# Minibinder swaps against a Terriglobia PD(D/E)XK endonuclease domain-containing protein

This site on a PD(D/E)XK endonuclease domain-containing protein from Terriglobia mixes greasy leucines with positively charged arginines across its strands and loops. A binder has to cover nonpolar surface while accommodating charges that are costly to take out of water. All structures and binding outcomes here come from computation, not measurement.

Target sequence: MRKDPAPRPNRTRRARPKSSPGKPSPSRTNRDTPAQRPPKSEKTARDYELTTKRRGELSELAFVYKAASLGFHVAKPYGDSERYDFILDAGHRLWRIQVKSTTTLLCGLYRINAHRRTNNGAVPYQPGEIDFLIAHIIPENAWFILPIALIQDRTSVLLAPRRHPRGPGLFGTYREAWHLLRNP

Starting 65-residue minibinder: DRYRELAAQVVRIKADPQERREVISYIKDRLPDPGEFRYFLRSLRELAEKYGEEKVLKVVREFEQ

Computed backbone of the complex, before any changes:
Amino acid sequence: MRKDPAPRPNRTRRARPKSSPGKPSPSRTNRDTPAQRPPKSEKTARDYELTTKRRGELSELAFVYKAASLGFHVAKPYGDSERYDFILDAGHRLWRIQVKSTTTLLCGLYRINAHRRTNNGAVPYQPGEIDFLIAHIIPENAWFILPIALIQDRTSVLLAPRRHPRGPGLFGTYREAWHLLRNP
Amino acid sequence: DRYRELAAQVVRIKADPQERREVISYIKDRLPDPGEFRYFLRSLRELAEKYGEEKVLKVVREFEQ
Repeated sequence: MRKDPAPRPNRTRRARPKSSPGKPSPSRTNRDTPAQRPPKSEKTARDYELTTKRRGELSELAFVYKAASLGFHVAKPYGDSERYDFILDAGHRLWRIQVKSTTTLLCGLYRINAHRRTNNGAVPYQPGEIDFLIAHIIPENAWFILPIALIQDRTSVLLAPRRHPRGPGLFGTYREAWHLLRNP
Repeated sequence: DRYRELAAQVVRIKADPQERREVISYIKDRLPDPGEFRYFLRSLRELAEKYGEEKVLKVVREFEQ
């Protein structure tokens, strides 16, 4: 005698309006509605989130490649409890690196998050947690090398685009400032 | 009004006051002269008043002084 596990989930799917949304037998994919896959370029909320995660992963890979091409060595910490993404070996010192990226302008500036999330909301990175925040401006394929002390009281950083008629913006001297990793 | 779209962007950003000051300062530095910046600020004030954006108005007042 077989015993079912816990009793039924309470589903009212058979509730009255079981007017099944008329799905005729979909024997093939050539129904009149080509619904088996979304268009490859269309974005839904889920597709947007996956695309955003993928962009972050690609920026981290791009960072590793770029840093290696400049003669740095990069290590990924074991586990996922650290406040930084990488350890960067500049020879004389090891740096704790957080990588962030952005794709869009906001009123003529790129916004980069400079915080971590906690149960109590966004908290700025502090000097005891990381040494540099490295920002990837994806449309320009450009990098800002930001010592954390410079931005320690900010939840975000606004970075000027490459073309700026009145100057490089507040953090312009940190654009492509990879030398700071050797000579801070 | 030649700055209406730019002012609308500034009103719509979800930013803390420091970020908003930085955006407005960046705009100031991009405009040809102080008169154009005053024109932009007037457009921004009018739009923020229209939509009741008190946080924007607080920052605008800092630049009007």

Residues numbered above 100 below belong to the target, and the rest to the binder. The starting design, our first baseline, meets the target mainly through helix 2 and the loop before it.

## K14Q/E19W

Introducing K14Q/E19W is predicted to lower binding. In the baseline, Lys14 in the binder's loop makes a backbone hydrogen bond to target Arg111. Glu19 on helix 2 forms a salt bridge with the same arginine, hydrogen-bonds to Ser156 and rests against Leu158. The variant cannot be placed reliably, plausibly because bulky, neutral tryptophan cannot replace the carboxylate, although either swap may contribute.

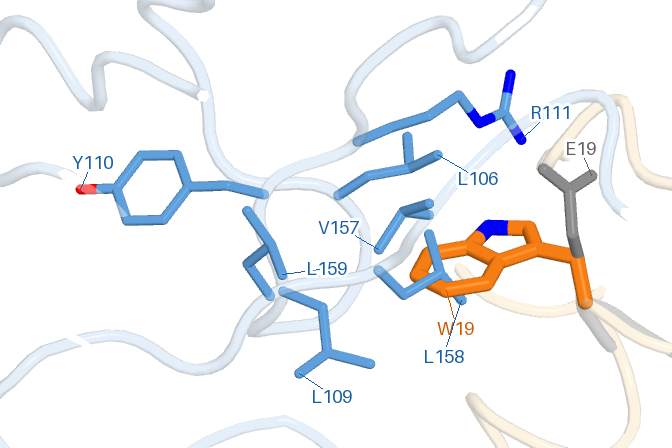
E19W is laid onto the earlier pose, with the old side chain gray, the new one orange, and target residues including Arg111 and Leu158 blue. The close-ups each come from a single predicted structure, whose polar contacts are dashed; a bond that most other predictions lack is treated as absent in the text.

## D29F/R30E

The predicted affinity conferred by D29F/R30E exceeds that of the baseline, and both helix 2 swaps are kept. Asp29 lies against target Arg166, whereas Phe29 finds no consistent partner. Arg30 only grazes Gly108, Pro165 and Arg166, whereas Glu30 makes a backbone hydrogen bond to Arg166. An acid probably suits this arginine-bearing loop better than another positive charge, but the two swaps are not separated.

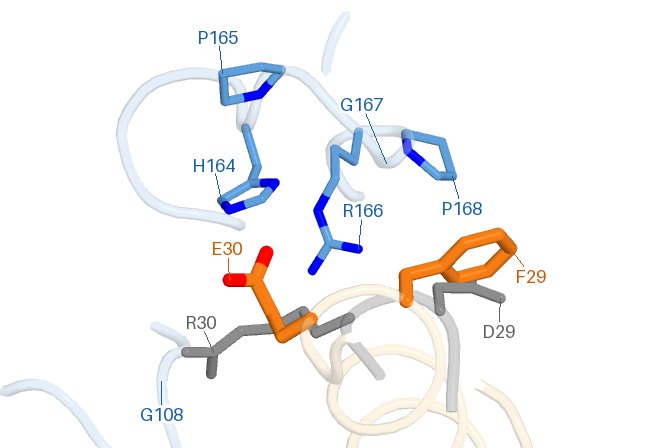
D29F/R30E is shown with the target loop from His164 to Pro168.

## E30D

Set against the baseline, the E30D variant has far inferior computed binding. Glu30 supplies the backbone hydrogen bond to target Arg166, and with Asp30 no dependable binding mode emerges. Aspartate keeps the charge but is one methylene shorter and less comfortable in helices, so reach or helix stability may matter here.

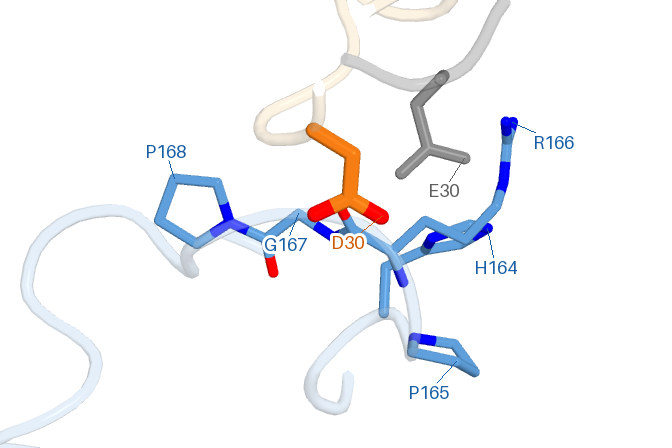
E30D is overlaid on the earlier pose near target His164, Pro165 and Arg166.

## E22Y/Y26M

The E22Y/Y26M mutant is expected to bind much less avidly than the baseline. On helix 2, Glu22 forms a salt bridge with target Arg154, and Tyr26 lies across Gly108, Leu109 and Pro161. The variant's placement is uncertain. It gives up both an ion pair and the broad ring at position 26, and either loss could be responsible.

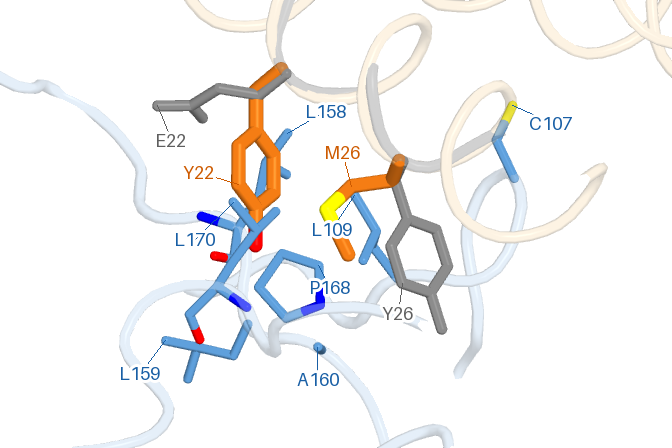
E22Y/Y26M is laid onto the earlier pose beside target Leu109, Leu158 and Leu170.

## Q18N/E22M

Introducing Q18N/E22M sharply lowers predicted binding and leaves no convincing docked arrangement. Gln18 on helix 2 only brushes target Arg154, while Glu22 pairs with its charge. Losing that salt bridge is the likelier cause, and would also fit E22Y, though each comes with a second swap.

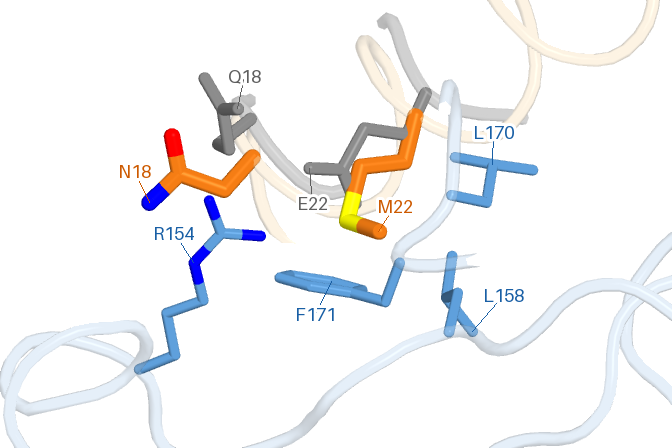
Q18N/E22M is shown with target Arg154, Leu158 and Leu170.

## E19N/V23A

The modelled affinity of E19N/V23A trails the baseline's by a wide margin, and its position on the target is unresolved. Asparagine cannot reproduce the salt bridge from Glu19 to target Arg111. One helical turn along, alanine offers less nonpolar surface than Val23, which sits against Cys107. Both losses may count.

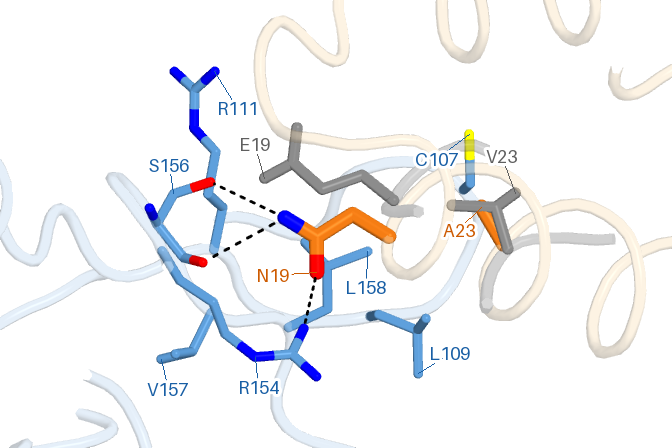
E19N/V23A appears with target Cys107, Arg111, Ser156 and Leu158.

## Q18R

Compared with the baseline, the Q18R variant shows superior predicted binding and is carried forward. Where Gln18 hardly reaches target Arg154, Arg18 packs against it, and the binder shifts its pose. This brings like charges close together. Arginines can stack their flat guanidinium groups, however, so the added packing or the new pose may outweigh the repulsion.

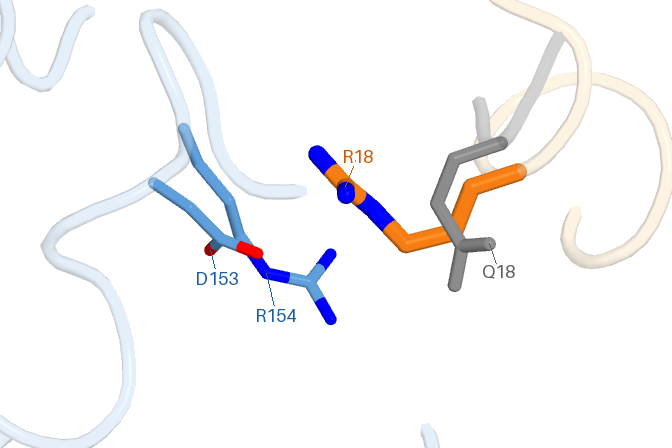
Q18R is shown with target Asp153 and Arg154.

## Q9R/I13A

The Q9R/I13A mutant is expected to bind more avidly, and it becomes the baseline. On helix 1, Arg9 rests on target Cys107, which Gln9 only skims. In the loop, Ile13's packing against Leu106 gives way to Ala13's faint contact with Leu106 and Cys107, and Tyr26 loses its contact with Gly108. These mixed changes do not readily explain the gain.

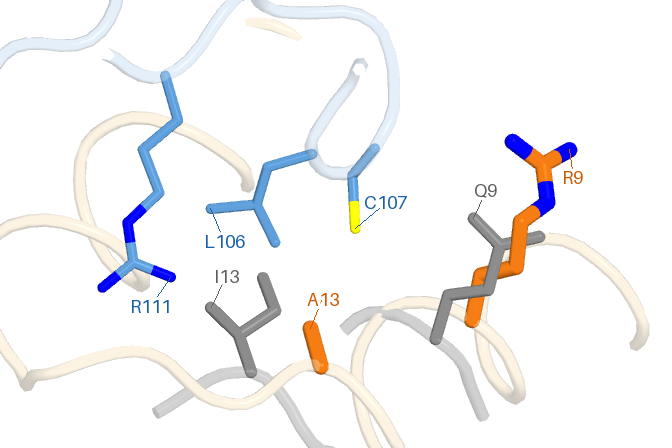
Q9R/I13A is shown with target Leu106, Cys107 and Arg111.

## I27Q

Introducing I27Q is predicted to lower binding greatly, with no trustworthy pose remaining. Ile27 on helix 2 has no persistent target contact, so lost contacts do not explain this. It may support the binder's own fold in a way that polar glutamine cannot.

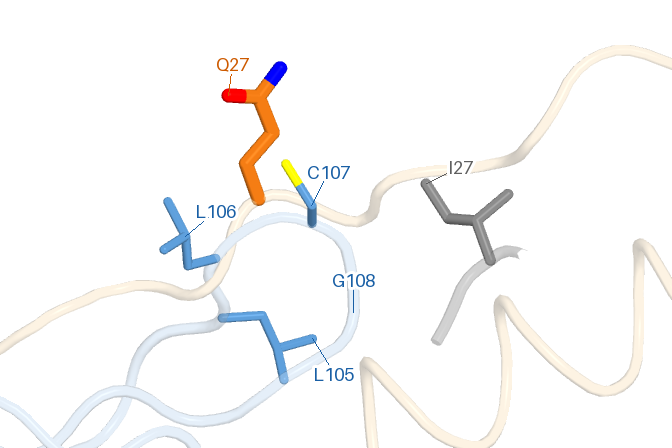
I27Q is overlaid on the earlier pose with target Leu105 through Gly108.

## E19K/Y26L/E30D

The computed affinity conferred by E19K/Y26L/E30D falls far below the baseline's, and the variant cannot be docked with confidence. Lysine reverses the charge that pairs with target Arg111. Leucine removes the Tyr26 ring, which in this baseline lies against Leu109, His164 and Leu170. Aspartate shortens Glu30, which here hydrogen-bonds to and leans on His164. E30D is already unfavorable alone, so the other swaps' shares are unknown.

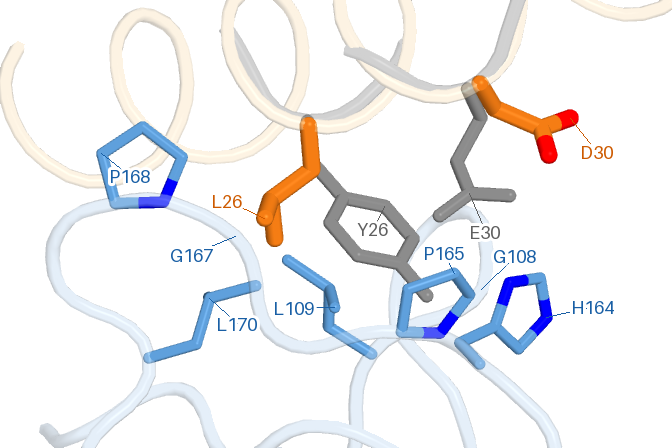
Y26L/E30D is laid onto the earlier pose near target Leu109, His164 and Leu170.

## V10L/K14Y

Against the baseline, the V10L/K14Y variant is far inferior in modelled binding, with no settled pose. Val10 on helix 1 lightly touches target Cys107, and Lys14 makes its backbone hydrogen bond to Arg111. Bulkier side chains might disturb this region, but the contacts offer no clear cause.

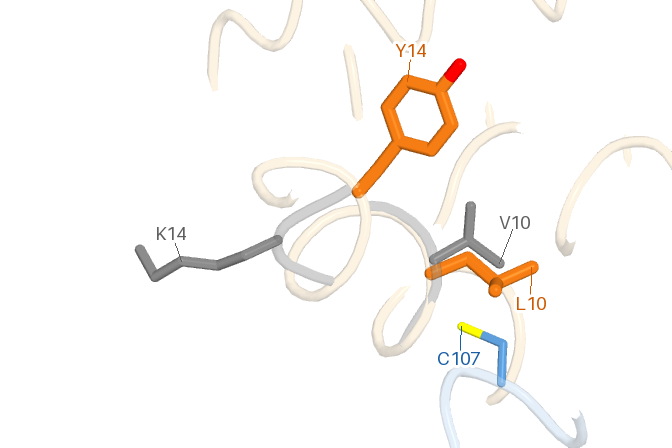
V10L/K14Y is overlaid on the earlier pose with target Cys107.

## F29E

The F29E mutant is expected to bind far less avidly than the baseline. By now Phe29 packs against target Arg166. Glu29 holds no lasting contact despite its complementary charge, and the pose shifts. The ring may help steady this particular baseline's arrangement.

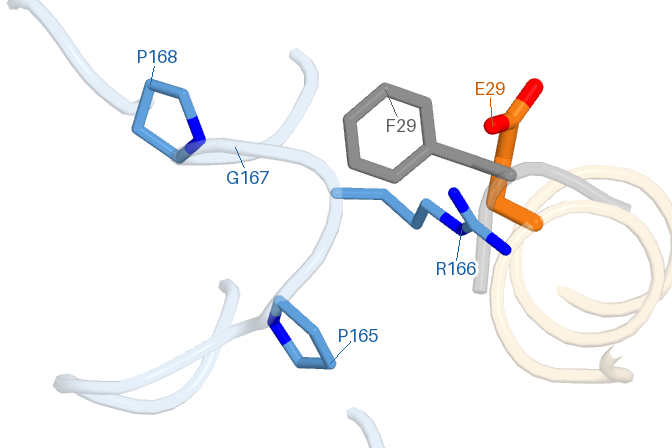
F29E is shown with target Pro165 through Pro168.

## Y3L/V23I/F29E

Introducing Y3L/V23I/F29E raises predicted binding, and all three swaps are kept. Position 3 on helix 1 has no regular target contact before or after. Ile23 retains Val23's contacts with target Leu106 and Cys107 and adds Leu158, while Glu29 only grazes Arg166, where Phe29 packed. Elsewhere, Glu22 gains contact with Leu170, Tyr26 regains Gly108, and Glu30 stops leaning on His164.

Fuller nonpolar packing by isoleucine is a plausible explanation, although Y3L could act indirectly. F29E shows that a swap that is costly alone can be part of a favorable combination.

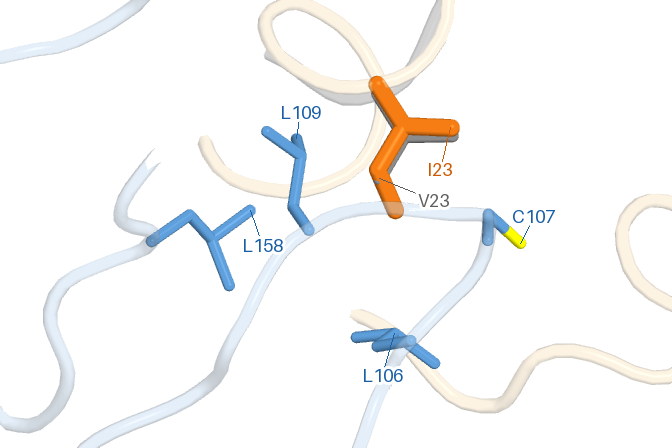
V23I is shown with target Leu106, Cys107, Leu109 and Leu158.

## R9Q

The predicted affinity conferred by R9Q roughly equals that of the baseline, which keeps Arg9. Both side chains only skim target Cys107. This hints that I13A mattered more in Q9R/I13A, although the background has since changed.

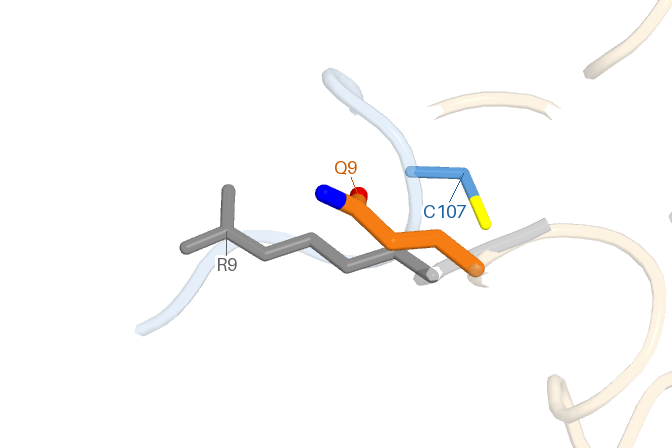
R9Q is shown with target Cys107.

## Y26V

Set against the baseline, the Y26V variant has far inferior predicted binding. Tyr26 spans target Gly108, Leu109 and Pro161, while Val26 reaches only Leu109, and Glu22 loses its contact with Leu170. A short, branched side chain apparently cannot cover what the ring does.

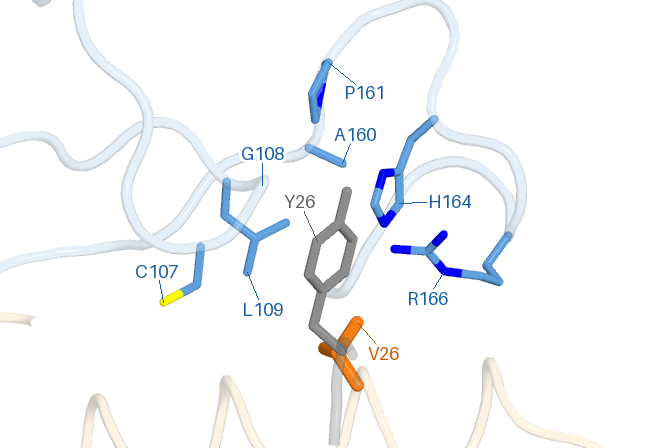
Y26V is shown with target Gly108, Leu109 and Pro161.

## The resulting design

The best design is the Y3L/V23I/F29E variant, which differs from the start by Y3L/Q9R/I13A/Q18R/V23I/D29E/R30E. Its predicted binding is far better than the starting design's, and its interface is modelled with confidence.

Final sequence: DRLRELAARVVRAKADPRERREIISYIKEELPDPGEFRYFLRSLRELAEKYGEEKVLKVVREFEQ

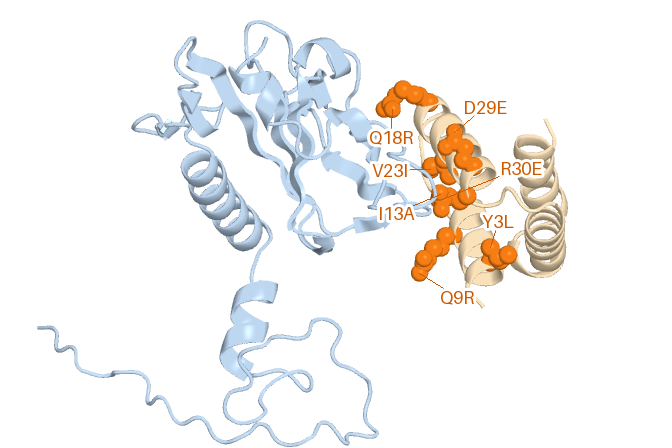
The final complex shows the target in pale blue and the binder in pale orange, with side chains that differ from the start as orange spheres.

## What this target wants

The predictions favor a helix 2 that combines acids with nonpolar packing. Binder Glu19, Glu22 and Glu30 form salt bridges with target Arg111, Arg154 and Arg166, respectively. Among them, Ile23 covers Leu106, Cys107 and Leu158, and the large Tyr26 ring covers Gly108, Leu109 and Pro161. Arg18 is favored against Arg154 despite its charge, while Val10 and Pro32 add packing on Cys107 and Arg166.

The clearest changes to avoid, each tested alone, are shortening Glu30, shrinking Tyr26 and putting polar glutamine in place of Ile27. Combined swaps also argue against removing the acids at 19 and 22 or enlarging positions 10 and 14 together. Position 9 accepts arginine or glutamine, while the side chain favored at 29 appears to depend on the rest of the binder.